Target, a LuxR C-terminal-related transcriptional regulator from Pseudoalteromonas fenneropenaei: MKYRMVHRNVGNEEARMHSIRNRLSKRECDVFRFLLSGYSYQGIAERLFITKNTVKFHASNIYKKLNVLNRIELAAQYLPLINIDIQTIEESKVK

Starting binder, a nanobody of 121 residues: QVQLVESGGGLVQAGGSLRLSCAASGFTFSNYIIYWYRQAPGKEREWVAAILSGSGSTRYADSVKGRFTISRDNAKNTVYLQMNSLKPEDTAVYYCNVVVLTDDGALRSYWGQGTQVTVSA

Residues are numbered sequentially along each chain, not by an antibody scheme. All structures and binding effects here came from a model, and none was measured.

The starting nanobody sat against the target's helical stretch from R71 to P80 and the loops beside it. Its CDR1 residues I33 and Y35, CDR2 residues L52 and R59, and framework residue W47 covered the helical surface. In CDR3, L101, G105 and L107 gathered around target R71, A106 and L107 met the loop carrying target G38 and S40, and V99, L107 and S109 lay against target I86. Binder R108 formed a salt bridge with target E91. Each variant was made from the working design, meaning the best one so far, and compared with it. All substitutions were in the binder.

The first variant was L52F+R59Q+V99L. In CDR2, L52 had rested on target E73 and A76 and R59 on Q77, while V99 in CDR3 had touched I86. The combination was predicted to weaken binding and was dropped. The model could not place this binder with confidence, so there were no new contacts to read. Two side chains had grown and a charge had gone, but no single substitution could be blamed.

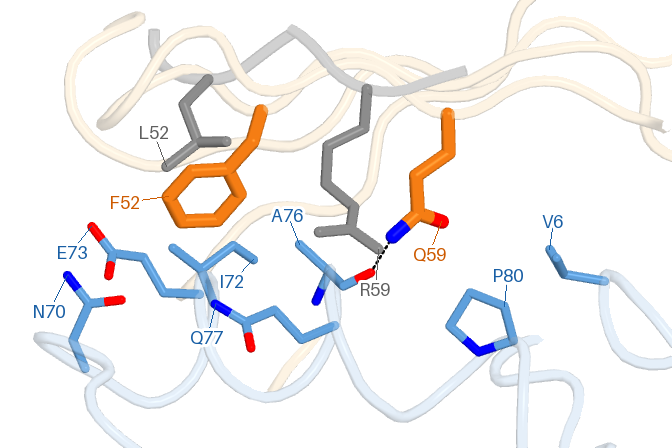
L52F and R59Q near target E73, A76 and Q77, with old side chains in gray, new ones in orange and target residues in blue. The close-ups each come from a single predicted structure, whose polar contacts are dashed; the text follows the consensus of the predictions, so the two can differ.

S109D put an acid in CDR3 where a small serine had lain against target I86. By the model, this variant was far less likely to bind, and it had no reliable pose. A carboxylate is costly to strip of water, and one plausibly fitted badly beside the hydrophobic I86 and the target's own acidic D85.

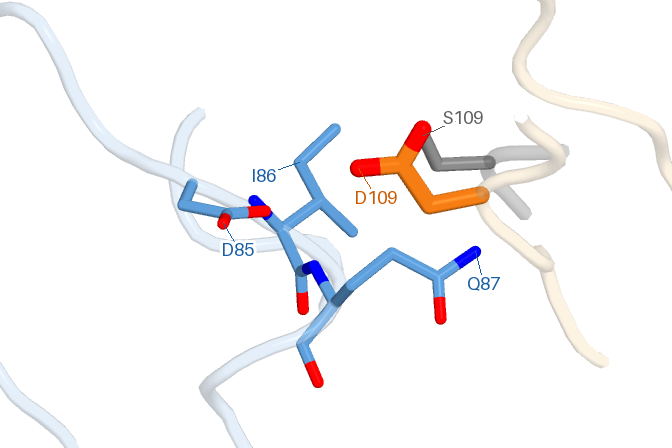
S109D, laid onto the earlier design's pose, with target D85, I86 and Q87.

Y35D replaced a CDR1 tyrosine that had hydrogen-bonded to the backbone of target A75 and packed against P80. The substitution was predicted to be damaging. No pose could be trusted, but a short, charged side chain probably could not cover the nonpolar surface that the ring had occupied.

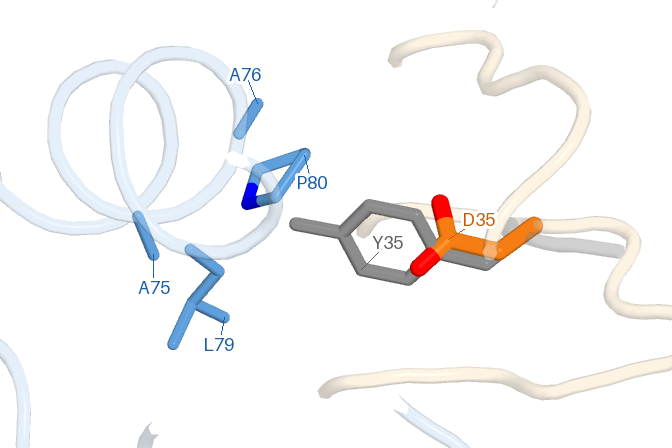
Y35D with target A75, A76, L79 and P80.

Y35F removed only the hydroxyl from the same tyrosine, the group suited to its hydrogen bond with target A75. The modelled interface improved, and this became the working design. F35 packed against target A76, L79 and P80, and binder V99 also reached L79. The hydrogen bond was evidently dispensable, and a plain ring may have settled more easily into this hydrophobic patch.

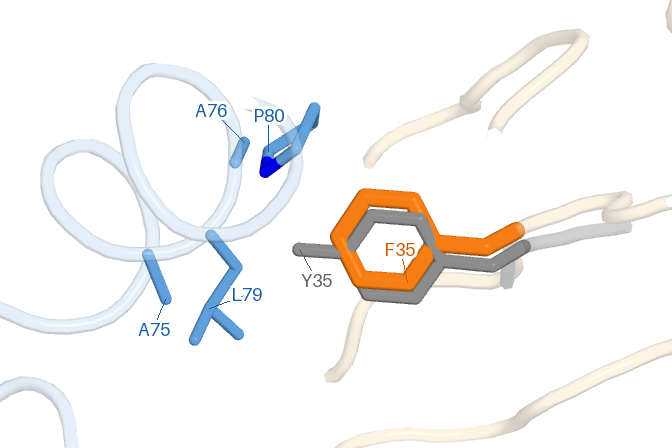
Y35F with target A75, A76, L79 and P80.

L107V shortened a CDR3 leucine that had touched target G38, R71 and I86 and shared a backbone hydrogen bond with G38. It was predicted to diminish binding sharply. V107 kept the hydrogen bond and the packing on G38 and R71 but no longer reached I86. Lost reach may have contributed, as may valine's branch at the beta carbon, which puts bulk next to the backbone.

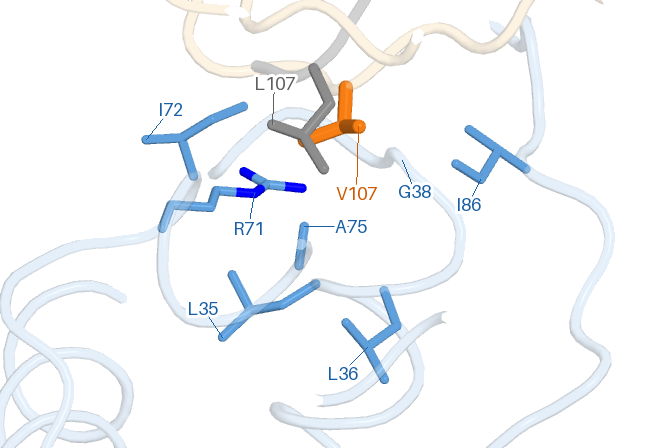
L107V with target G38, R71 and I86.

R59L exchanged a CDR2 arginine, then only grazing target A76 and Q77, for leucine. The change was predicted to be tolerated, with no clear gain, and R59 stayed. L59 packed on both residues, the pose shifted, and binder N31 met target I72. Neither the positive charge nor closer packing seemed to matter much here.

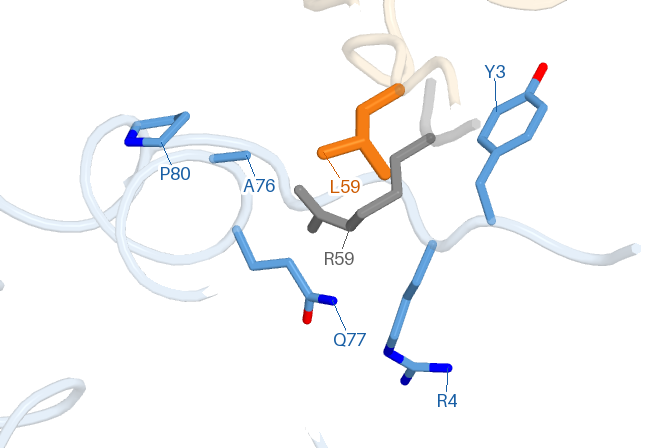
R59L with target A76, Q77 and P80.

G105E added a side chain to a CDR3 glycine whose backbone had hydrogen-bonded to target R71. This was predicted to boost binding and was carried forward. E105 kept that bond and packed against target Y41, while framework E44 gained a contact with target R8. No salt bridge to R71 appeared, so the benefit more likely came from covering the tyrosine than from pairing charges.

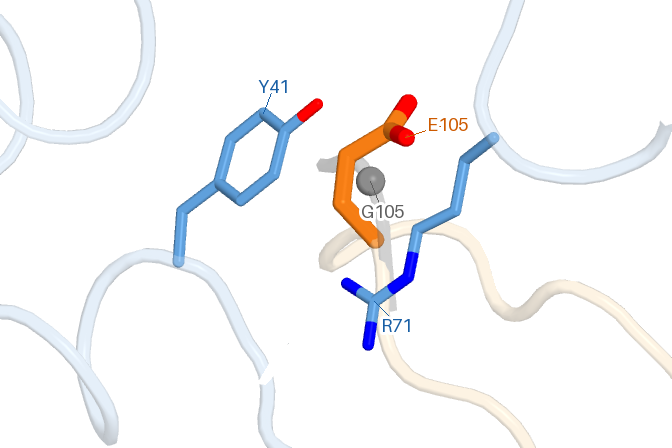
G105E with target Y41 and R71.

L107T placed a small polar residue where leucine, in the new working design, had packed on target G38 and R71 and hydrogen-bonded to the G38 backbone. The modelled interface deteriorated badly. T107 retained the bond and the R71 contact, but the pose moved, and both its packing on G38 and the contact of binder E44 with target R8 disappeared. Threonine shares valine's beta branch and offers even less hydrophobic surface, either of which could have hurt.

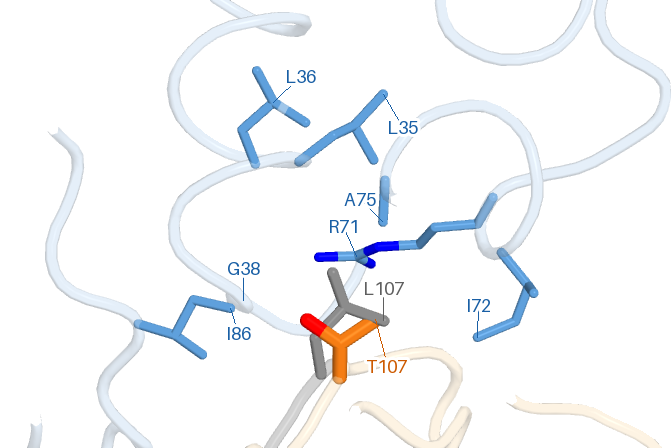
L107T with target L36, G38, R71 and I86.

L107I swapped that leucine, with the same contacts to target G38 and R71, for its isomer. The variant was much less likely to bind, by the model. Although the pose shifted, I107 kept the same partners and the backbone bond, so the contacts did not explain the loss. With size and hydrophobicity matched, shape was the likely cause: all three replacements so far branched one carbon nearer the backbone than leucine does.

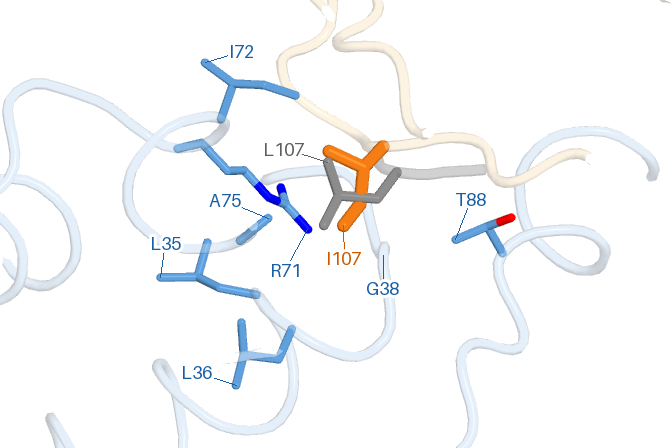
L107I with target L36, G38, R71 and I72.

I33V+L52I+Y110K altered all three CDRs. I33 had packed on target I72, A75 and A76, L52 had touched A76, and Y110 had had no lasting contact. Together they were predicted to strengthen binding, and all three entered the working design. V33 touched only A76, I52 reached both E73 and A76, and K110 brushed T88 and I89. Binder V2, F29 and V100 also began to pack on target I89. This added hydrophobic contact may account for the gain, though the credit could not be divided among the substitutions.

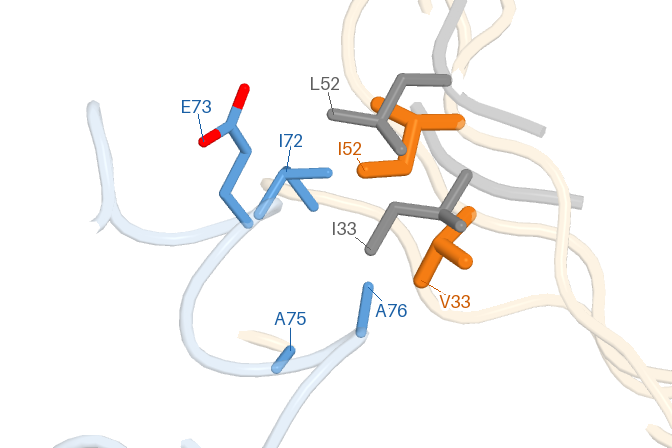
L52I and I33V with target I72, E73, A75 and A76.

S109G removed the side chain of a serine that by then packed on target I86 and formed backbone hydrogen bonds with Q87 and I89. It was predicted to be severely damaging. G109 merely skimmed I89, and the pose shifted. Binder F29 left I89, and E105 lost both Y41 and R71. New contacts from binder V33, D104 and A106 to target I72, S40 and G38, respectively, did not compensate. Glycine can make the same backbone bonds, so its flexibility and the lost packing probably loosened the pairing.

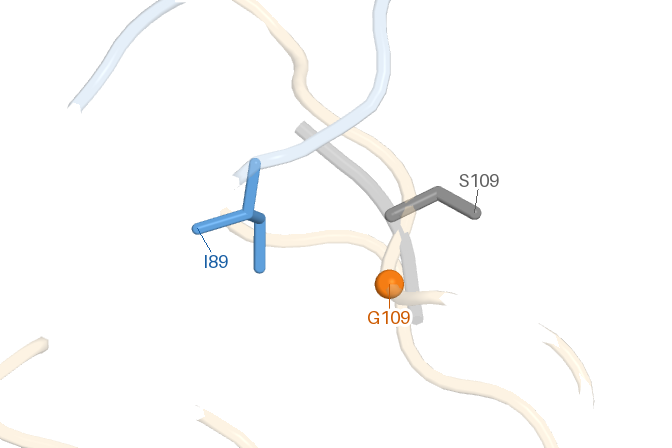
S109G, with the old binder laid onto the new pose, beside target I89.

I52F introduced a ring into CDR2 where isoleucine had covered target E73 and A76. The model made this variant less likely to bind. F52 gave up both contacts and lay against I72, which binder V33 also touched. The ring was perhaps too bulky to sit where leucine and isoleucine had, a reading consistent with the earlier triple variant containing L52F.

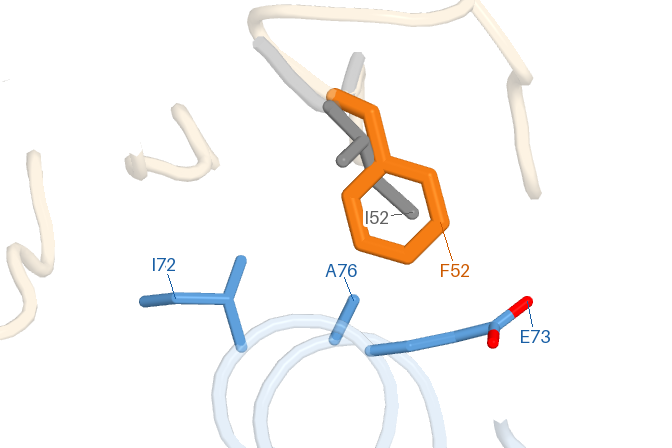
I52F with target I72, E73 and A76.

F35N+R59K+R108N changed three contacting residues. F35 had covered target A76, L79 and P80, and R59 had touched Q77. R108 had hydrogen-bonded to Q87 and the G38 backbone while lying along Q87, T88 and I89. The set was predicted to diminish binding. N35 made no stable contact, binder V99 lost L79, and N108 kept only I89, although K59 touched both A76 and Q77. Losing the ring or the arginine's hydrogen bonds could each have been responsible.

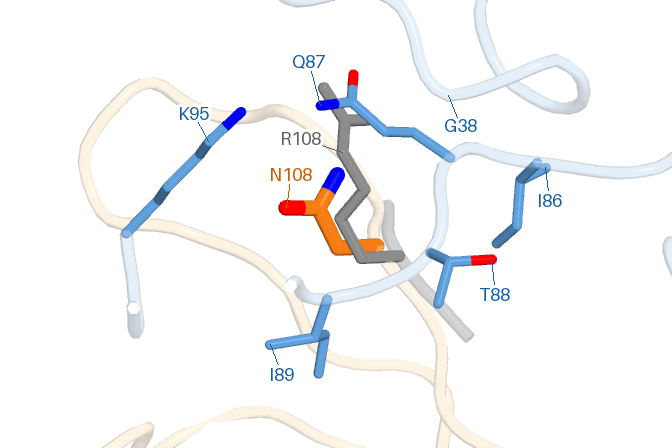
R108N with target G38, Q87, T88 and I89.

Y32F took the hydroxyl from a CDR1 tyrosine that had only brushed target I72. Predicted binding was essentially unchanged, and the substitution was not kept. F32 was just as marginal, though binder V33 picked up a contact with I72. Unlike the ring at position 35, this one apparently lay too far toward the edge for its hydroxyl to matter.

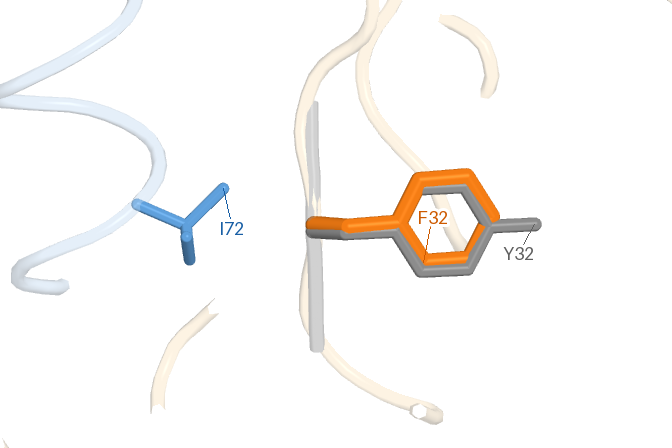
Y32F beside target I72.

In T28Q+F35S+L107D, the outgoing T28 in CDR1 had hydrogen-bonded to the backbone of target K95. F35 had packed on A76, L79 and P80, and L107 on G38, R71 and I86, with its backbone bond to G38. The variant was predicted to weaken binding greatly, and it adopted a different pose. Q28 held no steady contact, S35 scarcely reached L79, and D107 lay against Y41 and formed a salt bridge with R71. That charge pair evidently could not make up for the combined changes, which removed two hydrophobic anchors.

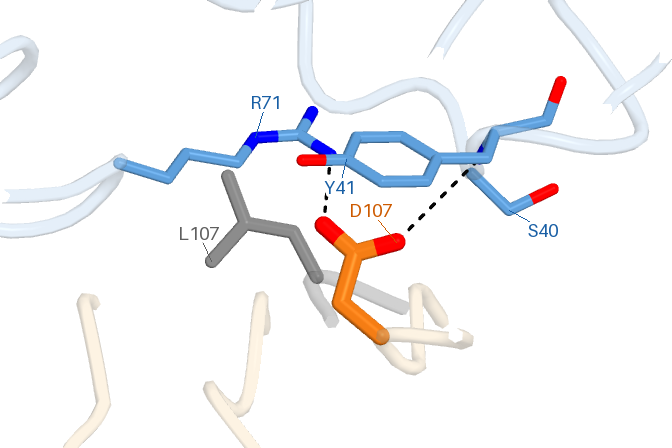
L107D, with the old binder laid onto the new pose, near target S40, Y41 and R71.

A106G+S109N+K110Y lay wholly within CDR3. A106 had rested on target S40, S109 had packed on I86 and paired with the backbone of Q87 and I89, and K110 had lightly touched T88 and I89. The modelled interface deteriorated. G106 made only glancing contacts, N109 touched I86 and Q87 without the backbone bonds, and Y110 had no steady partner. Binder D104 gained target S40, but V2, F29 and V100 all lost I89. Those three contacts had arrived with K110, hinting at an indirect role for it, but the changes at 106 and 109 could equally have undone them.

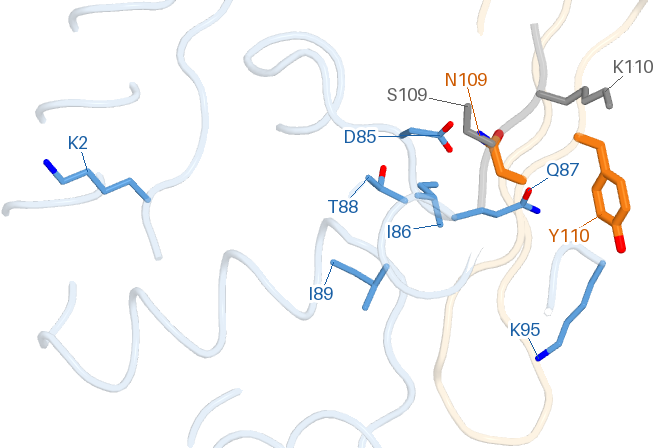
S109N and K110Y with target I86, Q87, T88 and I89.

Y32W enlarged the CDR1 ring that had been grazing target I72. The model found it tolerated but no more favorable, so Y32 remained. W32 also made only slight contact with I72. Three aromatic residues had now behaved alike, suggesting that this position contributed little directly.

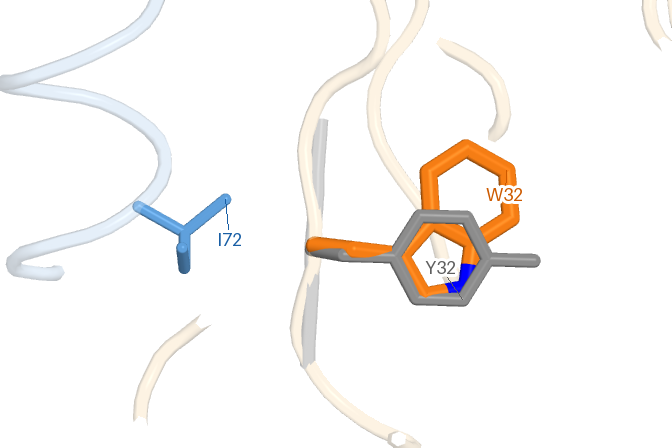
Y32W beside target I72.

S109Y put a large ring in place of the serine that had touched target I86 and bonded to the backbone of Q87 and I89. It was predicted to weaken binding. Y109 kept both backbone pairings and packed on I86, Q87 and T88, so the contacts offered no clear explanation. Crowding was possible, and serine may have been small enough to fit while restraining the backbone more than glycine.

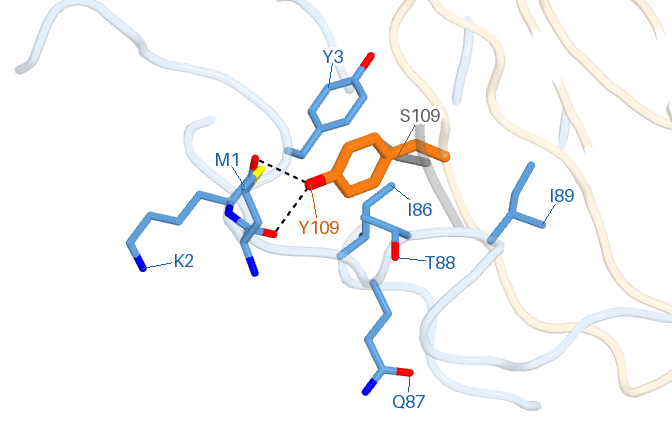
S109Y with target I86, Q87, T88 and I89.

D104N neutralized a CDR3 aspartate that had been in faint contact with target S40 and Y41. The effect on binding was predicted to be neutral, and D104 was retained. N104 only skimmed S40, which suggested that the charge did little at this peripheral position.

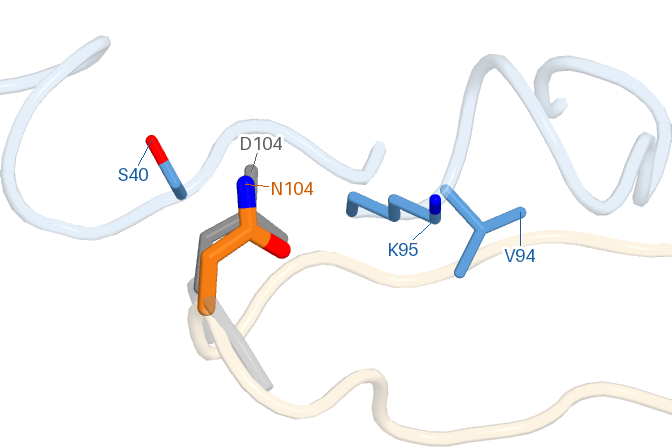
D104N with target S40, V94 and K95.

The best design overall carried I33V+Y35F+L52I+G105E+Y110K. It had a confidently modelled interface and was predicted to be far more likely to bind than the starting nanobody.

Final binder: QVQLVESGGGLVQAGGSLRLSCAASGFTFSNYVIFWYRQAPGKEREWVAAIISGSGSTRYADSVKGRFTISRDNAKNTVYLQMNSLKPEDTAVYYCNVVVLTDDEALRSKWGQGTQVTVSA

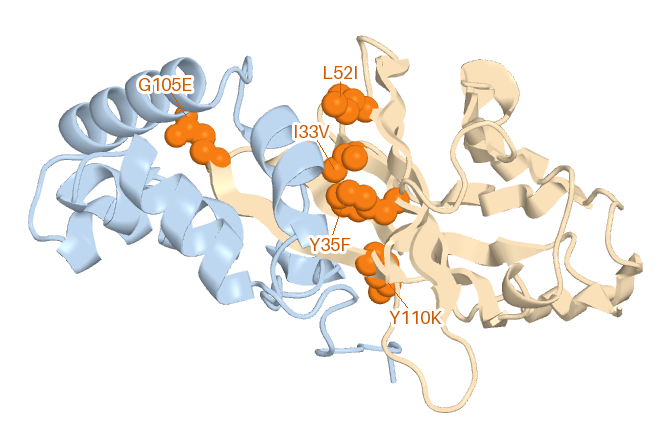
The whole final complex, with the target in pale blue, the binder in pale orange and side chains that differ from the start as orange spheres.

On the target's helical surface, the predictions favored hydrophobic side chains of suitable size. Phenylalanine at binder position 35 suited target A76, L79 and P80 better than tyrosine, and every variant with a small polar or acidic residue there fared worse. An aliphatic residue at 52, over target E73 and A76, was preferred to a ring. Binder V33, W47, V99 and L101 completed this surface, though none was tested alone.

In CDR3, the predictions most strongly favored keeping L107 against target G38, R71 and I86, and S109 paired with the backbone of target Q87 and I89. They argued against beta-branched residues at 107, even isoleucine, and against glycine, an acid or a large ring at 109. Glutamate at 105, reaching target Y41, was favored over glycine. The hydrogen bonds of R108 and the packing of binder V2, F29 and V100 on target I89 looked worth preserving, on evidence from combined substitutions. Positions 32, 59 and 104 accepted the single changes tried without predicted benefit. Across the site, the predictions favored well-fitting nonpolar side chains and intact backbone pairing, and extra contacts alone did not reliably signal a better design.